The target is a MoaD/ThiS family protein from Algoriphagus, and the binder is an antibody Fv. The surface it covers takes in the target's glycine-tipped C-terminal tail, a lysine-rich loop, the neighboring strands and a loop near the N-terminus.

Target sequence: MPHTIHIKAFGMVAETIGSDSLEMENPGSSEALKQQLFKQFPGLKSMKFSLALDKKMIQSDTDISQGKEIALLPPFSGG

Starting design: VH: EVQLQQSGPELVKPGASVKVSCKASGYNFTDHYLYWVKQNHGESLEWIAYIDPEDGEVFYNQKFQGKATVTLDKSSSTAFMHLNSLTSEDSAVYYCARRELEDSFWGQGTLVTVSA VL: QAVVTQESALTTSPGETVTLTCRSSTGVSLSGYEVNWVQEKPDHLFSGLIGVLDVRYPGVPARFSGSLTGDKAVLTITGAQTEDEAIYFCALTYSFPTVFGGGTKLTVL

The predicted pose of the binder on its target:
Amino acid sequence: MPHTIHIKAFGMVAETIGSDSLEMENPGSSEALKQQLFKQFPGLKSMKFSLALDKKMIQSDTDISQGKEIALLPPFSGG
Amino acid sequence: EVQLQQSGPELVKPGASVKVSCKASGYNFTDHYLYWVKQNHGESLEWIAYIDPEDGEVFYNQKFQGKATVTLDKSSSTAFMHLNSLTSEDSAVYYCARRELEDSFWGQGTLVTVSA
Amino acid sequence: QAVVTQESALTTSPGETVTLTCRSSTGVSLSGYEVNWVQEKPDHLFSGLIGVLDVRYPGVPARFSGSLTGDKAVLTITGAQTEDEAIYFCALTYSFPTVFGGGTKLTVL
Repeated sequence: MPHTIHIKAFGMVAETIGSDSLEMENPGSSEALKQQLFKQFPGLKSMKFSLALDKKMIQSDTDISQGKEIALLPPFSGG
Repeated sequence: EVQLQQSGPELVKPGASVKVSCKASGYNFTDHYLYWVKQNHGESLEWIAYIDPEDGEVFYNQKFQGKATVTLDKSSSTAFMHLNSLTSEDSAVYYCARRELEDSFWGQGTLVTVSA
Repeated sequence: QAVVTQESALTTSPGETVTLTCRSSTGVSLSGYEVNWVQEKPDHLFSGLIGVLDVRYPGVPARFSGSLTGDKAVLTITGAQTEDEAIYFCALTYSFPTVFGGGTKLTVL
């Protein structure tokens, strides 16, 4: 089966990506996903943002192979 | 259990200053932004500022630049908001709040009344 | 800069479905905005209801749901109850500061 994951983005992160949503191949880990995002959208490298996997914050490299959605949340998120 | 405990009500004269405190408990104080909100008599809400307690950096709503100063004391897990040069327009209930993706916590509010 | 508007008051009855709206005053899309809903009950009792990604906060009844489409965010109460009588604020964030709507006073009769 195809291994895709939905990316949701907010604020300046969405602006840098040029969209508030996109689909990406799921590389299985959150760190690998971040590197894919940095390659495709170099402007993200200089930005601070957090990741949420299926609506739960993740703090470190996390297995996302069964995940459906990653949200990219700016540091002001929730304010 | 997360709690945000604010200081008690203040009755002050125009031109004076007031300092409202917000003591956090039940979590690691430096892990979460803390927000300040004003509730006006007409029930409208305005964000004043938020602070990153890790490094003390404060981000102000431009409307409150020069009116409000936010500080913190990591050792007591307490945030403070100082309001200067008070006028009747500053009479309001002031809240601190911690809001995250998965939960939201509000202080009980501090009534500030500016009366001659 | 964006000012958001909410209905000032709405009246509903127990068991009815009611929708509260929060609309951009300029009509621009709210795509990429974080939307949050907050409930105020008597004596300044504030509780978060709906957070980013339309997540219901712990303890919030399943009858509350949020959505965002185009230039508006919507809070839906499916099967309103008398205890839902309250003031409801939306809060929209793109960058600082977050912008609150003016609040909707919901009466349940």

Numbering runs sequentially along each chain. All structures and outcomes here come from computation, and none has been measured. Each mutant is built on and compared with the baseline, the best design so far.

Should we worry that heavy-chain E102D might wreck binding? No, it is predicted to leave binding about the same. In CDR-H3, E102 lies against target K56 and hydrogen-bonds to the backbone of target M57. Aspartate keeps the charge but is a carbon shorter and holds neither contact, which suggests they contribute little. The baseline stays.

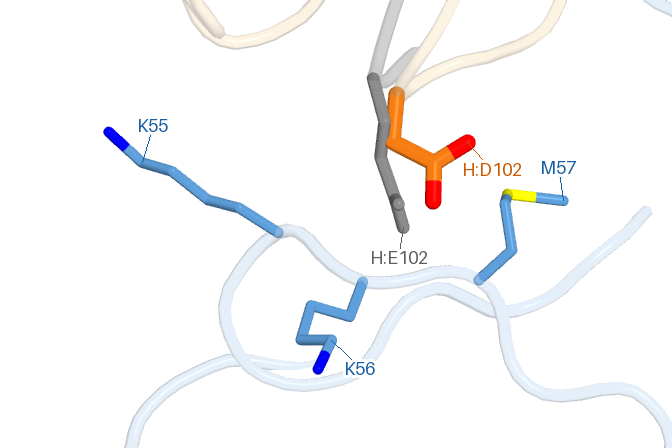
Heavy-chain E102D near target K55, K56 and M57, with the old side chain gray, the new one orange and target residues blue. These views use one predicted model apiece and draw its polar contacts as dashes; some don't hold up in repeat predictions, and the text doesn't count them.

Hypothetically, would heavy-chain Y33F and Y50W, with light-chain V55T, leave this antibody worse at gripping the target, or better? Worse, the prediction says. The two tyrosines rest on target P75 and F76 in the tail, while V55 meets target K55. The mutant drops a hydroxyl, enlarges a ring and adds polarity, but it cannot be placed on the target with confidence, so no one mutation can be blamed.

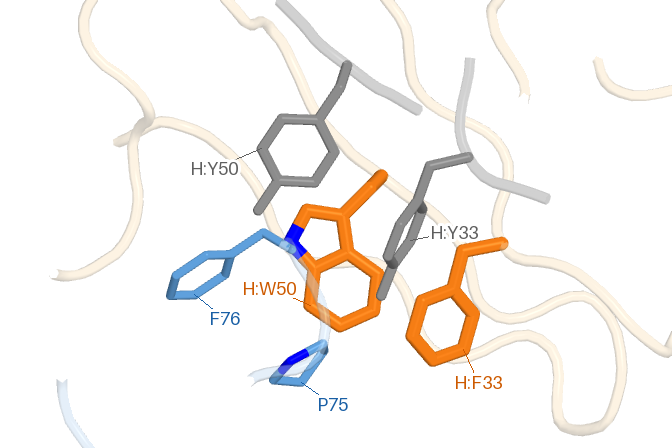
Heavy-chain Y33F and Y50W with target P75 and F76.

Do heavy-chain Y50F and light-chain Y94T make the association less stable? Yes, it is predicted to be far less stable. Y50 loses only its hydroxyl beside target F76, whereas Y94, in CDR-L3, loses the ring that covers target G11. Glycine leaves backbone exposed for a flat ring to lie on, so threonine may be a poor substitute. With no reliable model of this complex, that remains a guess.

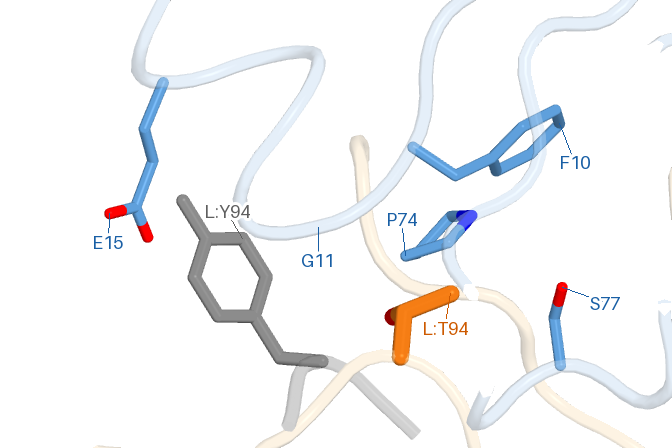
Light-chain Y94T with target F10, G11, E15, P74 and S77.

Do heavy-chain F59K and E102T, with light-chain T93D, improve complementarity? No, predicted binding is essentially unchanged. Heavy-chain position 59 has no lasting contact before or after, T102 only grazes target M57, and D93 sits more firmly against target F76 than threonine did.

The binder also shifts. Heavy-chain R99 and L101 reach target F76, while heavy-chain Y50 leaves it and light-chain L53 gives up its backbone hydrogen bond to target K55. Gains and losses seem to cancel, and the baseline stays.

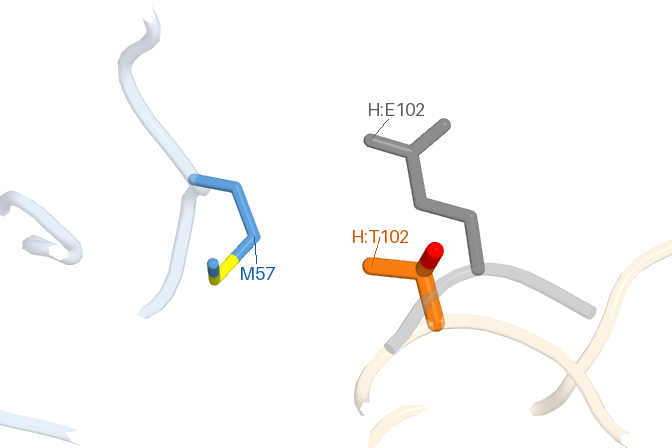
Heavy-chain E102T near target M57, with the old binder laid onto the new pose.

Could heavy-chain Y33F and R99L, with light-chain Y94L, weaken the interaction? Yes, they are expected to weaken it. Y33 contacts target P75, R99 brushes target G78 and G79, and Y94 covers target G11. All three replacements are greasier, but the mutant's placement is too uncertain to show which matters.

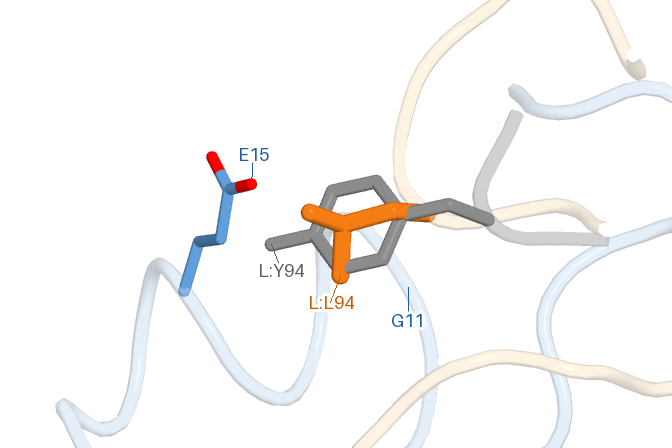
Light-chain Y94L with target G11 and E15.

Is there reason to fear that light-chain V55W might spoil binding? Yes, binding is predicted to worsen. This CDR-L2 valine touches target K55, and tryptophan reaches target A52 and A71 as well. But the binder moves, and although heavy-chain contacts form along the tail, the light chain loses those from S31 to target D20, E34 to target F10 and L53 to target K8. The large ring probably fits only by displacing its neighbors.

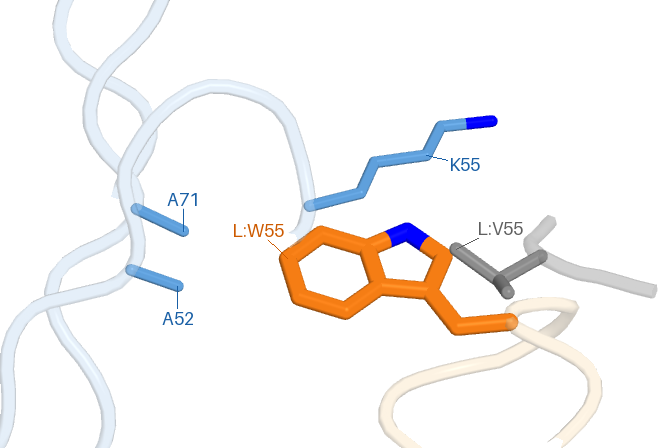
Light-chain V55W with target A52, K55 and A71.

Hypothetically, would heavy-chain R99W make this a worse binder or a better one? Better, by prediction, and it becomes the baseline. The CDR-H3 arginine only skims target G78 and G79, and tryptophan has no persistent target contact, so direct contacts do not explain the gain. It may help by shaping the binder's own loop.

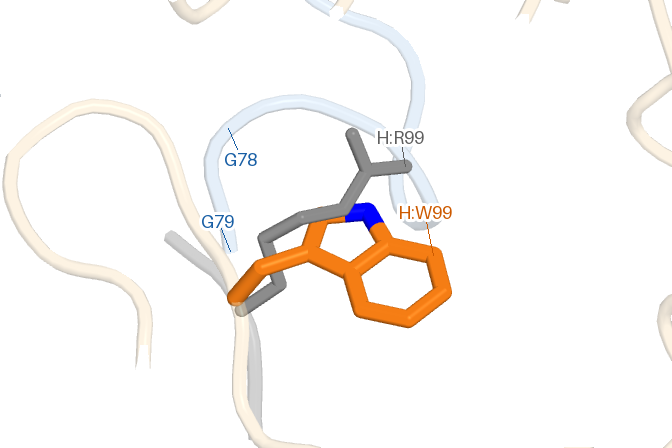
Heavy-chain R99W near target G78 and G79.

Does combining heavy-chain Y33M with light-chain S31Y and Y33Q destabilize the complex? Yes, the computed association is far less stable. In this baseline heavy-chain Y33 leans on target F76, a contact methionine does not keep. Light-chain S31 trades its hydrogen bond to target D20 for tyrosine contact with target G18, while light-chain position 33 only brushes target F10 either way.

The binder shifts too, pulling heavy-chain Y50 off target F76. Losing both aromatic packing and a polar anchor could explain the drop, though the mutations cannot be separated.

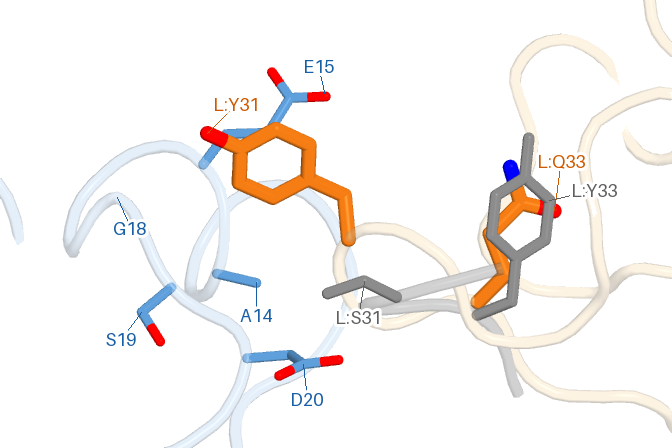
Light-chain S31Y and Y33Q with target A14, E15, G18, S19 and D20.

Does heavy-chain E100Q improve the fit at the interface? No, modelled binding stays about the same. Glutamate grazes target G78, glutamine grazes G78 and G79, and light-chain F96 settles against target F76. The charge here seems to matter little, and the mutation is not kept.

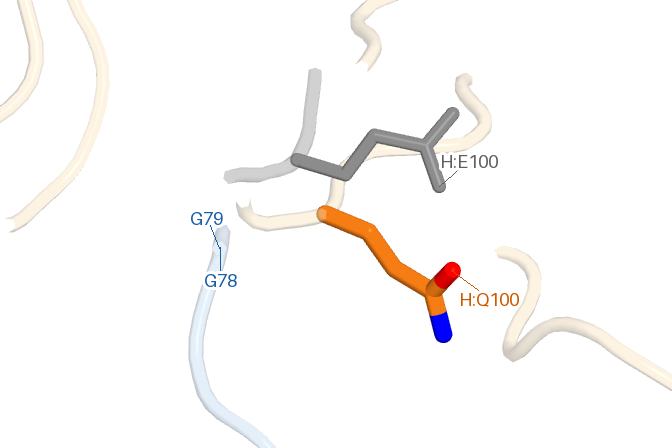
Heavy-chain E100Q near target G78 and G79.

Could light-chain F96D loosen the hold on the target? Yes, the prediction is a weaker hold. This CDR-L3 phenylalanine lightly touches target F76, and aspartate loses that contact. Light-chain Y94 also loses the hydrogen bond it makes to target E15 in this baseline. New salt bridges from heavy-chain D52 and D55 to target K48 do not compensate, perhaps because a carboxylate is a poor neighbor for the target's phenyl ring.

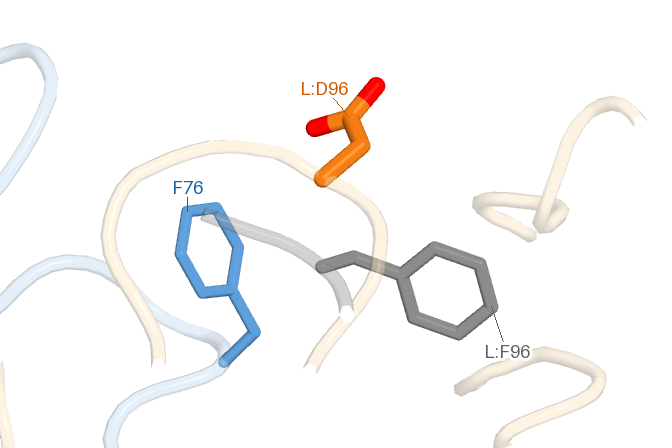
Light-chain F96D beside target F76.

Should we worry about heavy-chain Y35F? No, it seems to leave predicted binding alone. The CDR-H1 tyrosine hydrogen-bonds to the backbone of target F76. Phenylalanine cannot, but nestles against that residue instead, apparently an even trade. The baseline keeps its tyrosine.

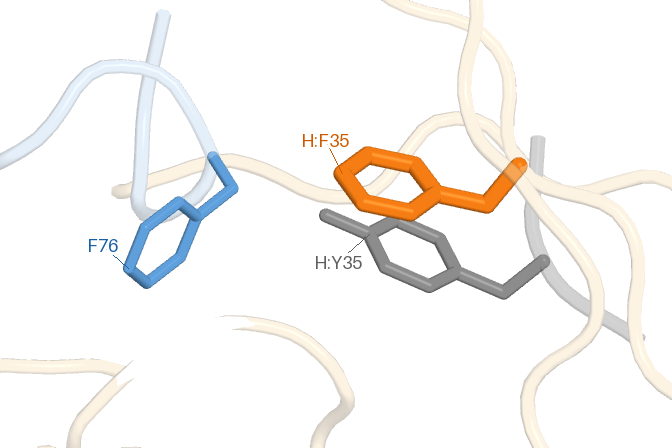
Heavy-chain Y35F beside target F76.

Would the antibody be worse or better at holding its target with light-chain G32S and F96L? Better, according to the prediction, and both join the baseline. In CDR-L1, S32 keeps glycine's backbone hydrogen bond to target G11 and rests against target D20, where glycine made another backbone hydrogen bond. Neighboring light-chain S31 gains a backbone hydrogen bond to target K8.

Meanwhile, L96 makes solid contact with target F76, which phenylalanine only grazed. After the aspartate result, this suggests that the spot favors a hydrophobic side chain of suitable shape, though either mutation could be responsible.

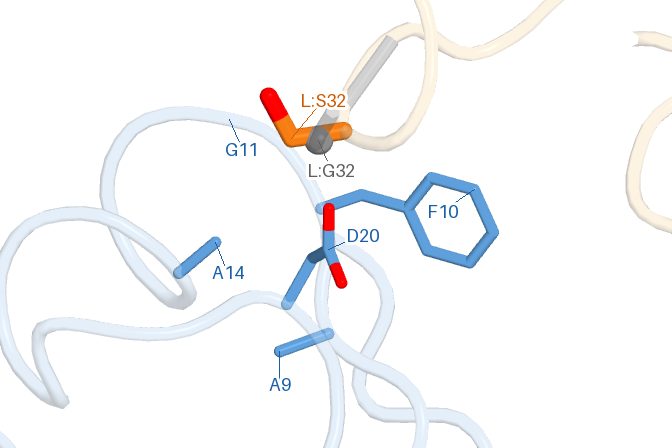
Light-chain G32S with target A9, F10, G11, A14 and D20.

Do heavy-chain Y50F and light-chain L53Y make the association less stable? Yes, far less stable in the model. F50 still meets target F76. L53 sits against target F10, K55 and A71, with a backbone hydrogen bond to K55. Tyrosine reaches out to hydrogen-bond with target E69, but loses F10 and that backbone bond.

Those losses make L53Y a natural suspect. However, Y50F has now appeared in two much poorer mutants and never alone, so its missing hydroxyl may matter too.

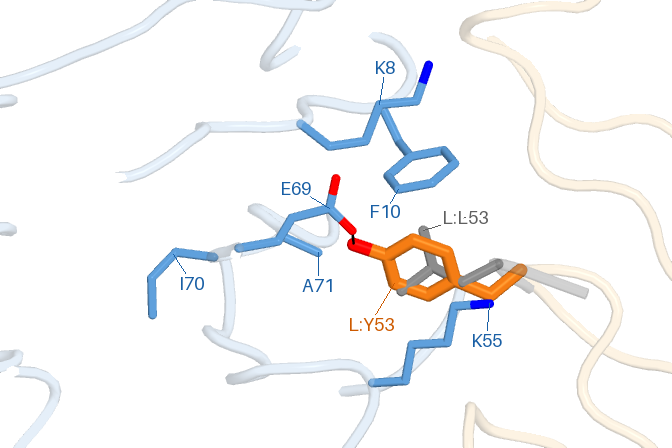
Light-chain L53Y with target K8, F10, K55, E69, I70 and A71.

Does light-chain Y94K improve complementarity with the target? No, predicted binding is far worse. Tyrosine covers target G11 and hydrogen-bonds to target E15. Lysine touches both and forms a salt bridge with E15, while heavy-chain E102 loses target K56. An exposed charge pair probably cannot replace a rigid, flat ring, a reading consistent with the poorer mutants that carried threonine or leucine here.

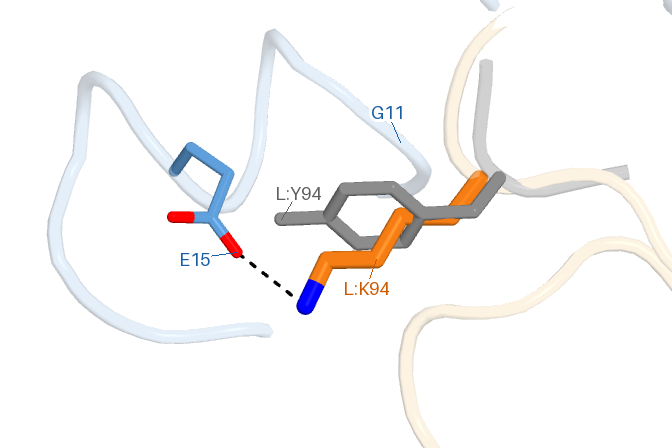
Light-chain Y94K with target G11 and E15.

Could heavy-chain G56D, with light-chain S95N and P97V, weaken the interaction? Unlikely; they are predicted to strengthen it, and all three are kept. Heavy-chain position 56 and light-chain position 97 make no lasting target contact before or after. S95 only skims target F76, whereas N95 lies against target G11 and M12 and hydrogen-bonds to the M12 backbone and to E15. Light-chain Y94 also presses against target E15.

Asparagine's amide suits this polar edge and is the most visible explanation, but the other mutations may help by reshaping their loops.

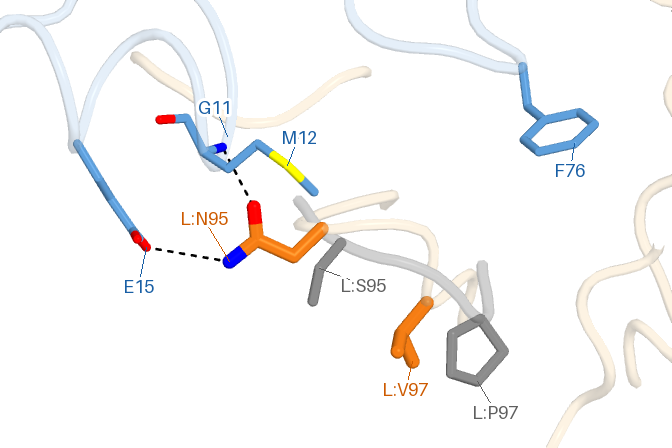
Light-chain S95N and P97V with target G11, M12, E15 and F76.

That mutant is the best design overall, with a confidently modelled interface and far better predicted binding than the start. It carries heavy-chain G56D and R99W, and light-chain G32S, S95N, F96L and P97V.

Final design: VH: EVQLQQSGPELVKPGASVKVSCKASGYNFTDHYLYWVKQNHGESLEWIAYIDPEDDEVFYNQKFQGKATVTLDKSSSTAFMHLNSLTSEDSAVYYCARWELEDSFWGQGTLVTVSA VL: QAVVTQESALTTSPGETVTLTCRSSTGVSLSSYEVNWVQEKPDHLFSGLIGVLDVRYPGVPARFSGSLTGDKAVLTITGAQTEDEAIYFCALTYNLVTVFGGGTKLTVL

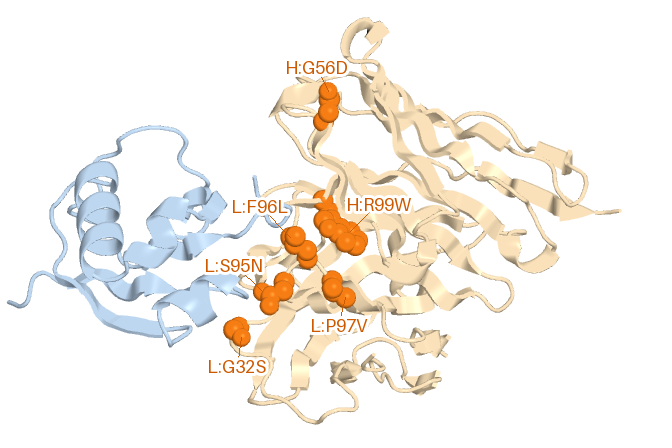
The whole final complex, with the target pale blue, the binder pale orange and side chains that differ from the start as orange spheres.

So what does this target want? The predictions favor a largely aromatic, hydrophobic cradle around target F76, formed by heavy-chain Y33, Y35, Y50 and F59 and light-chain L96, with phenylalanine also acceptable at heavy-chain 35. Nearby, they favor tryptophan over arginine at heavy-chain 99. At target G11, M12 and E15, they favor a tyrosine ring at light-chain 94 beside a hydrogen-bonding amide at 95.

The best model also has small serines at light-chain 31 and 32 facing target D20, and light-chain E34 hydrogen-bonding to target S77. Aliphatic side chains at light-chain 52, 53 and 55 and heavy-chain 101 cover the patch around target F10 and K55. Heavy-chain 100 and 102 appear more forgiving.

The predictions argue against tryptophan at light-chain 55, aspartate at 96 and lysine at 94, and less directly against enlarging light-chain 31 or 53 or altering heavy-chain Y33 or Y50. On this surface, a new salt bridge or a bigger side chain is no guarantee of better predicted binding.